# Fitting a minibinder to a hydrophobic face of a Bacteroidales acyltransferase

Our starting design is a 66-residue helical minibinder that lies against a mostly helical, nonpolar face of an acyltransferase from Bacteroidales.

Target: MKHRLLLLYSWLIKTMLFFFPDIPLIMRFRGFLYSLGMPSCGSNFQVAHNVTLNSIEGLTVGNNVYLAMGNIIYAHGKAIIGNNVMFGPGCLLTTGNHTFGDGSYRYGVSVEKEVRIKDGCWIAAHCVVLPGAVLPARSILAAGAVLTIHLQELCEDAIYTGIPAKFTKKRI

Starting binder: DFSDLFSDEENSAMAQQFALLLIFMARIRGDPEFAQEVEQKMEEAEEDGGFTFETFFELMEEFKNR

Modelled complex:
Amino acid sequence: MKHRLLLLYSWLIKTMLFFFPDIPLIMRFRGFLYSLGMPSCGSNFQVAHNVTLNSIEGLTVGNNVYLAMGNIIYAHGKAIIGNNVMFGPGCLLTTGNHTFGDGSYRYGVSVEKEVRIKDGCWIAAHCVVLPGAVLPARSILAAGAVLTIHLQELCEDAIYTGIPAKFTKKRI
Amino acid sequence: DFSDLFSDEENSAMAQQFALLLIFMARIRGDPEFAQEVEQKMEEAEEDGGFTFETFFELMEEFKNR
């Protein structure tokens, strides 16, 4: 019941504020309203008008998190976003997978794995962040990359590129 | 200023719509005393010339600290 009421709440925020412009004051207002249903939310949470936040009871954000246009977050299995994280437009972050059961994935058991985006990261445009993924602190996930649980090298201050995303170089 | 685009009546109507979200969330959290406080502030404001965004933001901040 609480989960379904929070889905309705998230939809109401998005719907009621959809046609308000994406200026910092309004983006922070959306962020504040969403934060009332979140486990933890820092200051200056900025959310664009067409962002979809699903399962906000699983979403934790730090200070100064920015969600650009078209971002979609499914946080049923916990999504933990640190301080000073910026998502470029059109990113998908999901904590959930479906398993095979009785001849299909449609009604198979759902499996959730926590996602962590550490402090100071930039997730560039059109990235996908998959269940169980970790992006190390002060790193870039380059545009169009797909970050998975199988990332072998977890260096801070680094640039990760590709599908699947791999360490490319140190930023510094 | 965005509020300058609308009459005092229009701004009050918008503020009241957002206050309903506070009531909804207060009930989800199991805090009926705060929901009742918001309802009472809205009723009192009708007698005093309208519910304002200033009052709404005060209630939002109070709820954050509960």
């Amino acid at each position: 019941m609480k989960h379904r009421l929070l889905l309705l709440y998230s939809w109401l925020i998005k719907t009621m504020l959809f046609f308000f412009p994406d200026i910092p004051l309004i983006m922070r207002f959306r962020g504040f309203l969403y934060s009332l249903g979140m486990p933890s939310c820092g200051s200056n949470f900025q959310v664009a008008h067409n962002v979809t936040l699903n399962s906000i009871e699983g979403l934790t954000v730090g200070n100064n998190v920015y969600l650009a246009m078209g971002n979609i977050i499914y946080a049923h299995g916990k999504a933990i976003i640190g301080n000073n994280v910026m998502f470029g437009p059109g990113c998908l972050l999901t904590t959930g997978n479906h398993t095979f059961g009785d001849g299909s994935y449609r009604y198979g058991v759902s499996v959730e794995k926590e996602v962590r985006i550490k402090d100071g990261c930039w997730i560039a445009a059109h990235c996908v962040v998959l269940p169980g993924a970790v992006l190390p602190a002060r790193s870039i996930l380059a545009a169009g990359a797909v970050l998975t649980i199988h990332l072998q090298e977890l260096c801070e201050d680094a640039i990760y590129t590709g599908i699947p995303a791999k360490f490319t170089k140190k930023r510094i | 200023d965005f509020s300058d685009l609308f009459s005092d009546e229009e701004n009050s109507a918008m503020a009241q719509q957002f206050a309903l979200l506070l009531i909804f969330m207060a009930r989800i959290r199991g805090d009926p005393e705060f929901a009742q406080e918001v309802e009472q502030k809205m009723e009192e404001a009708e007698e005093d010339g309208g519910f304002t965004f200033e009052t709404f933001f005060e209630l939002m901040e109070e709820f954050k600290n509960r």

The binder's helix 1 sets Phe18, Leu21, Phe24, Met25 and Ile28 along the target's helix running from Lys2 to Leu17, while its Arg29 hydrogen-bonds to the backbone of target Leu36. From helix 3, Phe56, Phe57, Met60, Phe63 and Lys64 cover the target's Phe29, Phe32 and Leu36. The binder's Phe2 reaches a target loop at Phe20 and Pro21.

All structures and outcomes here come from computation, not experiment. Each candidate mutates the parent, meaning the best design so far.

## 1. F56Y and M60K

Once F56Y and M60K are introduced, the predicted interaction weakens sharply, and no reliable pose emerges. Both original side chains lie against target Phe29, with Met60 also reaching Phe32. Adding a hydroxyl and a charge to this aromatic patch probably makes it costly to bury.

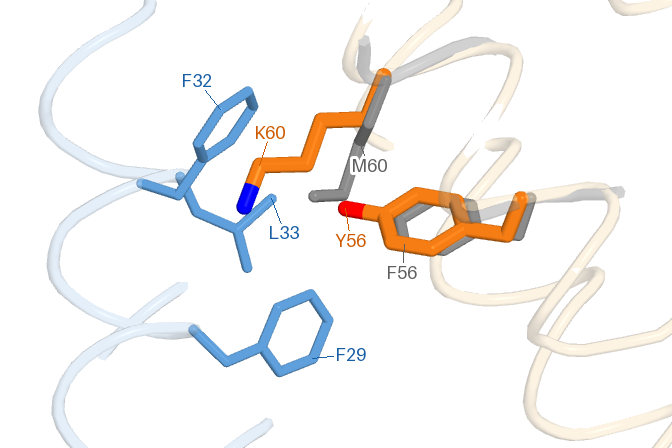
F56Y and M60K overlaid on the parent's pose near target Phe29, Phe32 and Leu33, with old side chains gray, new ones orange and target residues blue. Only one of the repeated predictions is pictured each time, with dashes for its possible hydrogen bonds; the discussion ignores those that don't recur across predictions.

## 2. R29E and F56M

The R29E/F56M variant shows greatly reduced predicted binding and cannot be placed with confidence. Glutamate cannot donate arginine's hydrogen bond to the backbone of target Leu36, and methionine removes a ring from beside target Phe29. Either could be responsible.

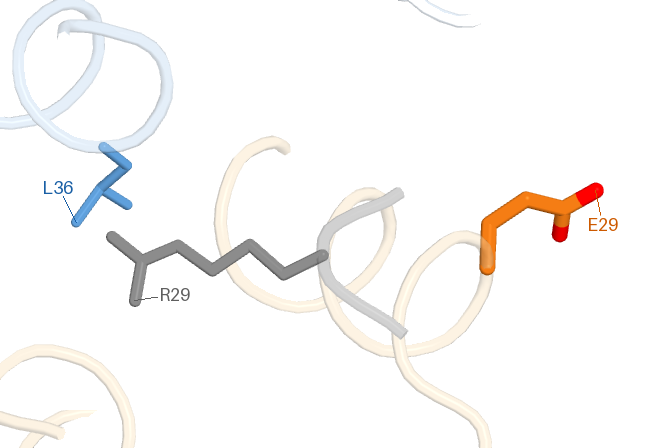
R29E overlaid on the parent's pose beside target Leu36.

## 3. Q17I and L21I

Carrying Q17I and L21I, the modelled complex appears far less stable than the parent's, and its arrangement is uncertain. Binder Gln17 only grazes target Met16, but Leu21 nestles among target Tyr9, Leu12 and Met16. Isoleucine branches closer to the backbone and may fit that space poorly, though the mutations are not separated.

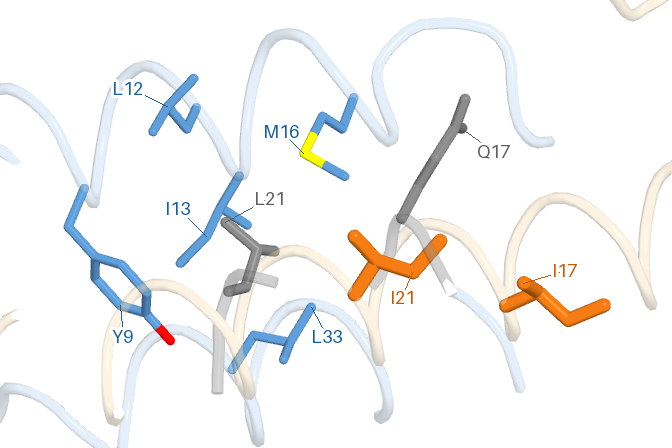
Q17I and L21I overlaid on the parent's pose near target Tyr9, Leu12 and Met16.

## 4. M14E and F63M

Under M14E and F63M, predicted affinity drops steeply, leaving no dependable pose. In the parent, Met14 brushes target Phe20 and Phe63 rests on target Leu36. The pair puts a charge near a nonpolar loop and removes an aromatic ring, and this candidate cannot tell us which matters.

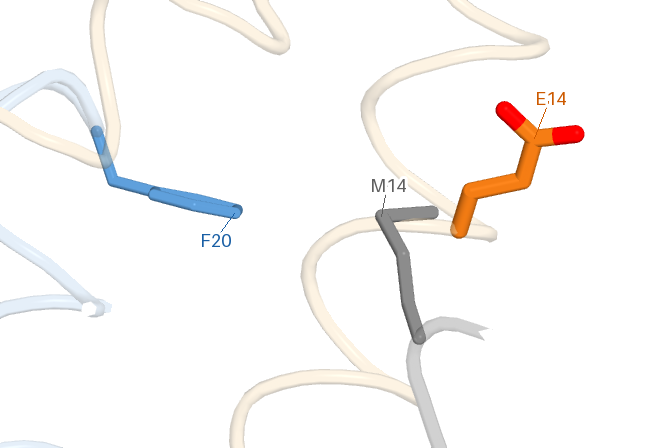
M14E overlaid on the parent's pose beside target Phe20.

## 5. L21V

Compared with the parent, the binder carrying L21V loses predicted affinity. Valine still meets target Tyr9, Leu12 and Met16, but being shorter, it probably fills the space less snugly. Elsewhere, binder Met25 loses touch with target Leu6, and binder Phe2 picks up target Ile26.

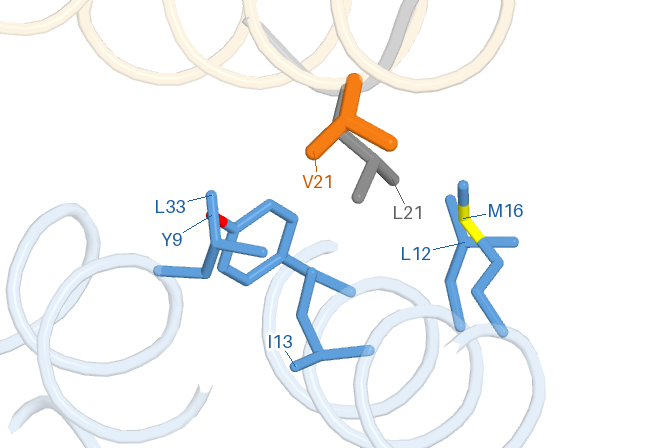
L21V among target Tyr9, Leu12, Ile13, Met16 and Leu33.

## 6. L21S and F24A

The L21S/F24A variant's predicted affinity falls dramatically, with no trustworthy pose. Together, the original residues cover the target's Leu5, Leu8, Tyr9, Leu12 and Met16. Serine and alanine are likely too small to shield that greasy stretch from water.

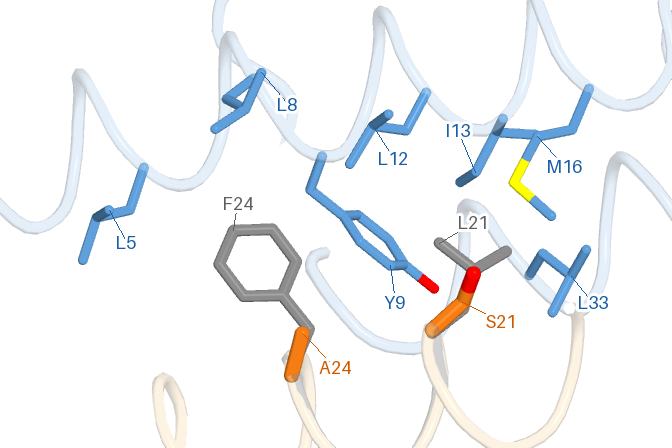
L21S and F24A overlaid on the parent's pose along target Leu5, Leu8, Tyr9, Leu12 and Met16.

## 7. M25L

With M25L alone, the modelled interaction becomes much weaker and the binder's placement uncertain. Met25 reaches between two target helices, touching Leu6 and Tyr9 on one and Leu36 and Gly37 on the other. Leucine is also hydrophobic, so the likely problem is its shorter, branched shape.

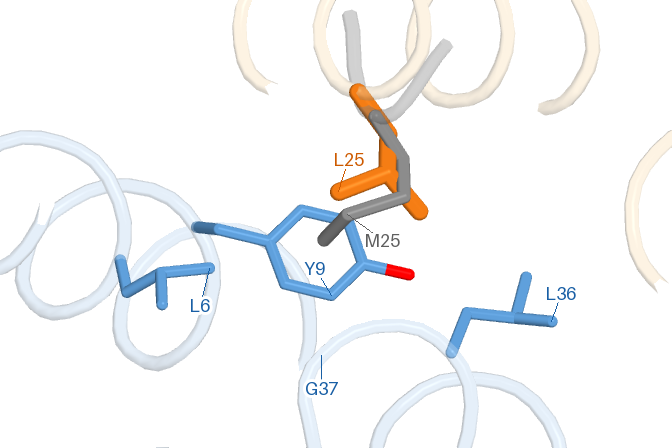
M25L near target Leu6, Tyr9, Leu36 and Gly37.

## 8. E61F

The E61F variant shows greatly improved predicted binding. Glu61 hardly reaches target Phe32, whereas phenylalanine settles against it, and binder Lys64 gains contact with target Leu36. Replacing a charge with a ring plausibly extends the hydrophobic interface over this aromatic side chain. This candidate becomes the parent.

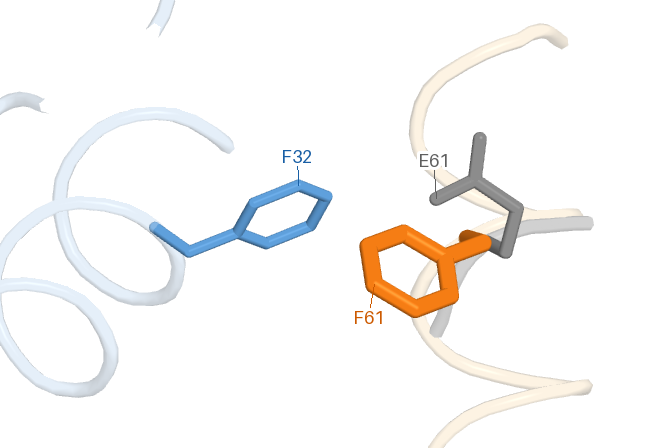
E61F beside target Phe32.

## 9. E10Q and F63M

Carrying E10Q and F63M, the modelled complex appears more stable than the parent's. Binder position 10 has no lasting target contact before or after, and Met63 meets target Leu36 as phenylalanine did. Binder Phe2 lets go of target Phe20, and binder Met25 of target Leu6.

These contacts do not explain the gain, and neither mutation can take sole credit. Both join E61F in the new parent. Methionine is thus acceptable here, which hints that M14E was the trouble in candidate 4, although the parent differed.

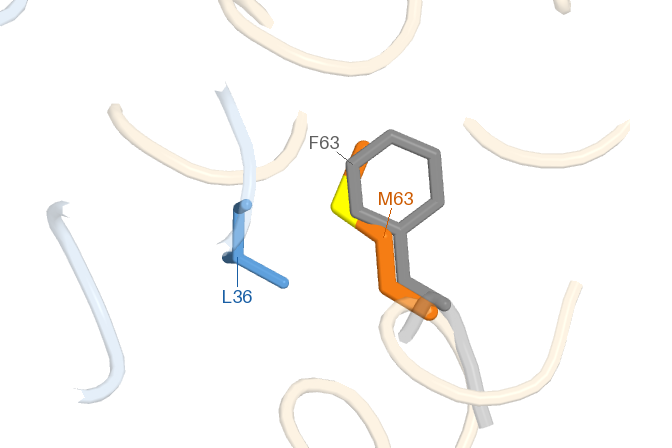
F63M beside target Leu36.

## 10. Q16P and M25L

Under Q16P and M25L, predicted affinity goes down. Leu25 keeps target Tyr9 and Leu36 but misses Gly37, again suggesting that methionine's reach matters. Binder position 16 makes no consistent target contact, though proline could strain helix 1. Binder Phe2 also shifts from target Ile26 to target Leu25, Arg28 and Phe29.

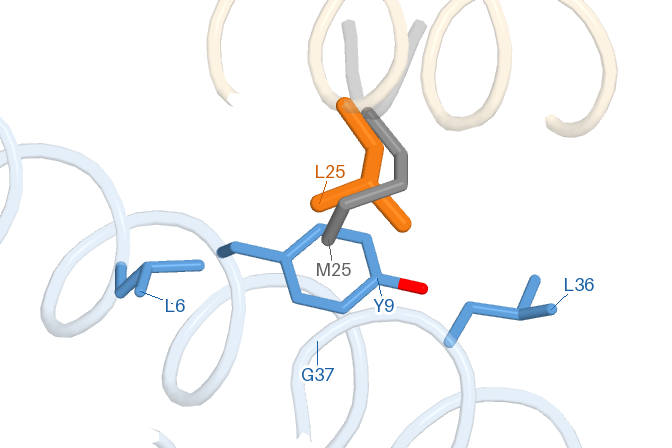
M25L near target Leu6, Tyr9, Leu36 and Gly37.

## 11. F24L and K64F

Relative to the parent, the binder carrying F24L and K64F shows a loss of predicted affinity. Leu24 retains target Leu8 and Tyr9 but gives up Leu5 and Leu12. Phe64 still touches target Phe32 and Leu36, yet cannot form the hydrogen bond that the parent's lysine makes with target Ser35. Both losses may contribute.

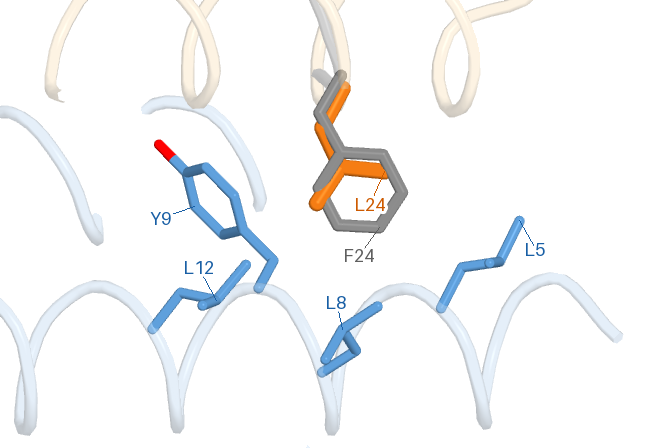
F24L beside target Leu5, Leu8, Tyr9 and Leu12.

## 12. F18L and F57W

The F18L/F57W variant's predicted affinity decreases. Phe18 bridges target Met16, Leu17 and Phe29, while leucine reaches only Phe29. Trp57 keeps its predecessor's contact with target Phe29. The lost bridge is the more visible explanation, though tryptophan's bulk could also play a part.

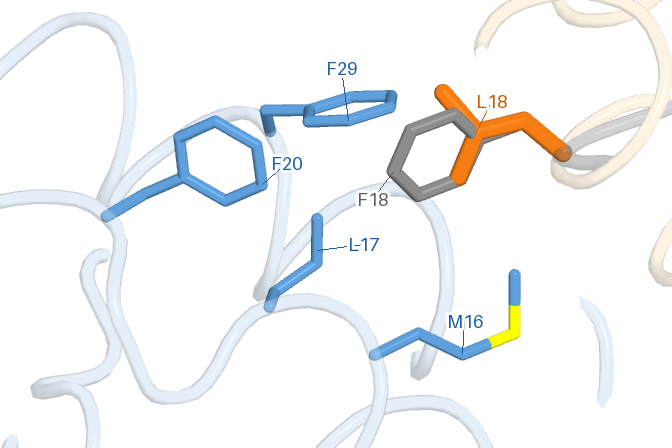
F18L near target Met16, Leu17, Phe20 and Phe29.

## 13. F61P

Once F61P is introduced, the predicted interaction weakens drastically, and no convincing pose remains. Proline removes the ring lying against target Phe32. It also lacks a backbone amide hydrogen, so it may distort helix 3 and disturb the neighbouring contacts.

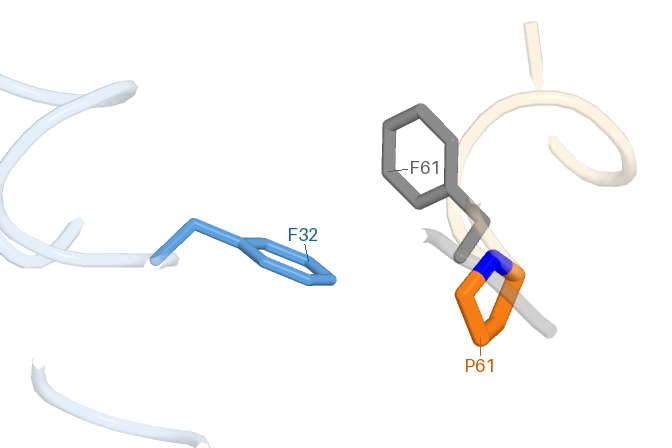
F61P overlaid on the parent's pose beside target Phe32.

## 14. L21D and F61L

The L21D/F61L variant shows much poorer predicted binding. Asp21 leaves target Tyr9 and Leu12, touching Ile13 and Met16, while Leu61 stays against target Phe32. A carboxylate in such oily surroundings is the likely main cost, though the smaller residue at 61 may add to it. New contacts from binder Phe2 to target Phe20 and binder Phe18 to target Leu33 do not compensate.

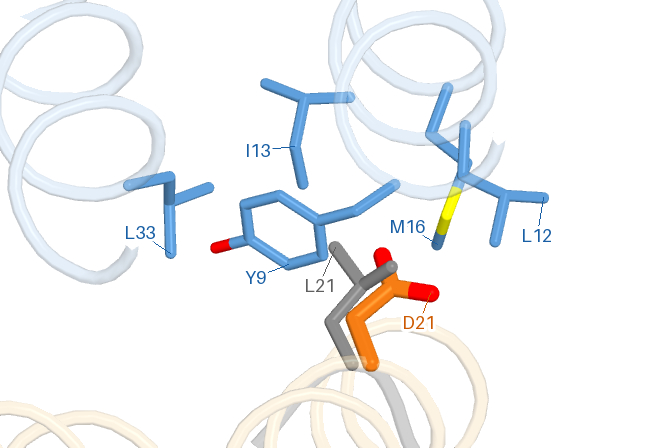
L21D among target Tyr9, Leu12, Ile13, Met16 and Leu33.

## 15. M25Y

Carrying M25Y, the modelled complex appears far less stable, with no well-defined pose. The parent's methionine fits against target Tyr9, Leu36 and Gly37. A broad, rigid ring probably cannot follow the same path, so extra size is no substitute for a slim, flexible chain.

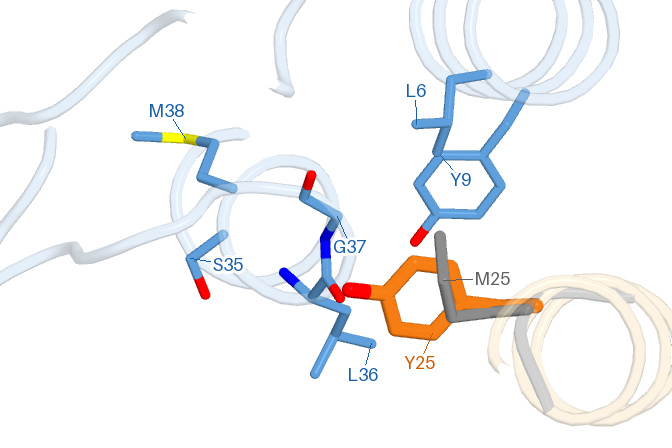
M25Y overlaid on the parent's pose near target Tyr9, Leu36 and Gly37.

## 16. I28K

Under I28K, predicted affinity plunges and the binder has no reliable placement. Ile28 lies against target Leu5 and Leu6. Lysine brings a charge to that nonpolar contact and may also be repelled by the target's nearby Lys2 and Arg4.

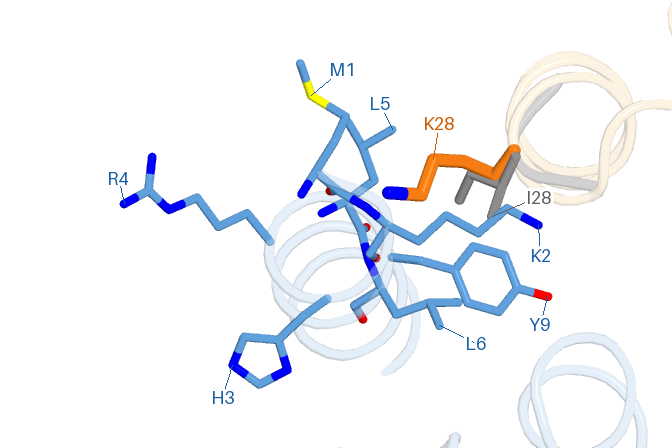
I28K overlaid on the parent's pose near target Lys2, Arg4, Leu5 and Leu6.

## 17. M25N and R29E

Against the parent, the binder carrying M25N and R29E shows a large loss of predicted affinity, and it docks differently. Asn25 touches target Leu5 instead of Tyr9, Leu36 and Gly37. Glu29 forms a salt bridge with target Lys2, replacing the hydrogen bond to the backbone of target Leu36. The new ion pair apparently cannot repay the loss of the original fit.

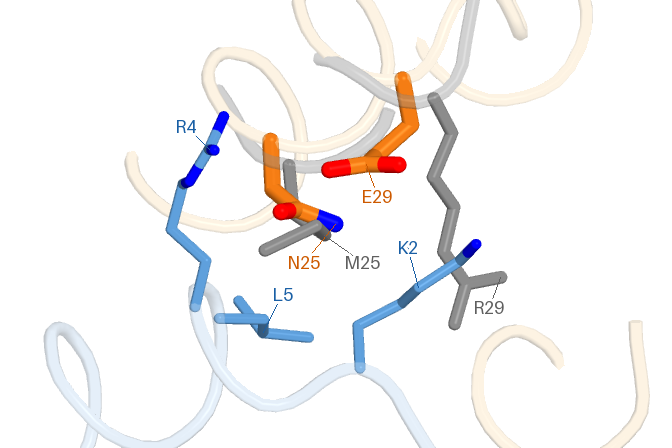
M25N and R29E near target Lys2, Arg4 and Leu5, with the parent overlaid on the new pose.

## 18. F18W and I28W

The F18W/I28W variant's predicted affinity decreases steeply, and its pose is unresolved. In the parent, Phe18 fits against target Met16, Leu17 and Phe29, and Ile28 against target Leu5 and Leu6. Tryptophan may overcrowd either site or both.

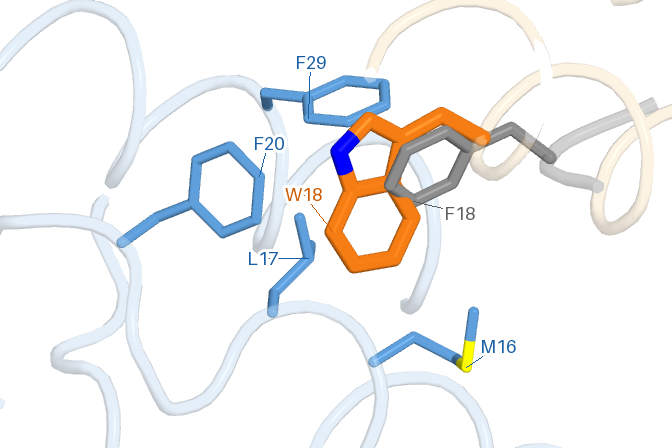
F18W near target Met16, Leu17, Phe20 and Phe29.

## What this target wants

The best design is candidate 9, carrying E10Q, E61F and F63M. It has a confidently modelled interface and is predicted to bind far better than the start.

Final binder: DFSDLFSDEQNSAMAQQFALLLIFMARIRGDPEFAQEVEQKMEEAEEDGGFTFETFFELMFEMKNR

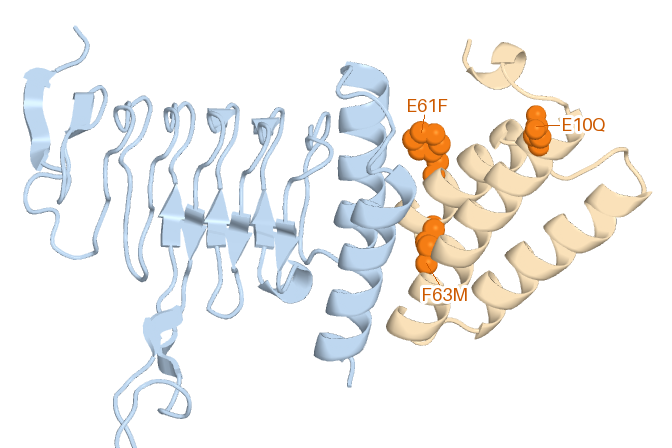
The final complex, with the target pale blue, the binder pale orange and side chains that differ from the start as orange spheres.

The predictions favor closely fitted hydrophobic side chains. On the binder's helix 1, that means Phe18 bridging target Met16, Leu17 and Phe29, with Leu21 and Phe24 around target Tyr9 and Leu12. Flexible Met25 reaches target Gly37, and Ile28 covers target Leu5 and Leu6.

On helix 3, they favor Phe56, Phe57 and Met60 around target Phe29, Met63 against target Leu36, and Phe61 against target Phe32, the clearest single improvement. Binder Arg29 and Lys64 look worth keeping as hydrogen-bond donors to the target's Leu36 backbone and Ser35, respectively. The evidence for positions 18, 24, 29, 56, 57, 60, 63 and 64 comes only from paired mutations, so it is less certain.

The predictions argue against charges within the nonpolar contacts, proline in the binding helices, and side chains that underfill or crowd their sites. At binder positions 21 and 25, even a conservative hydrophobic swap lowers predicted affinity.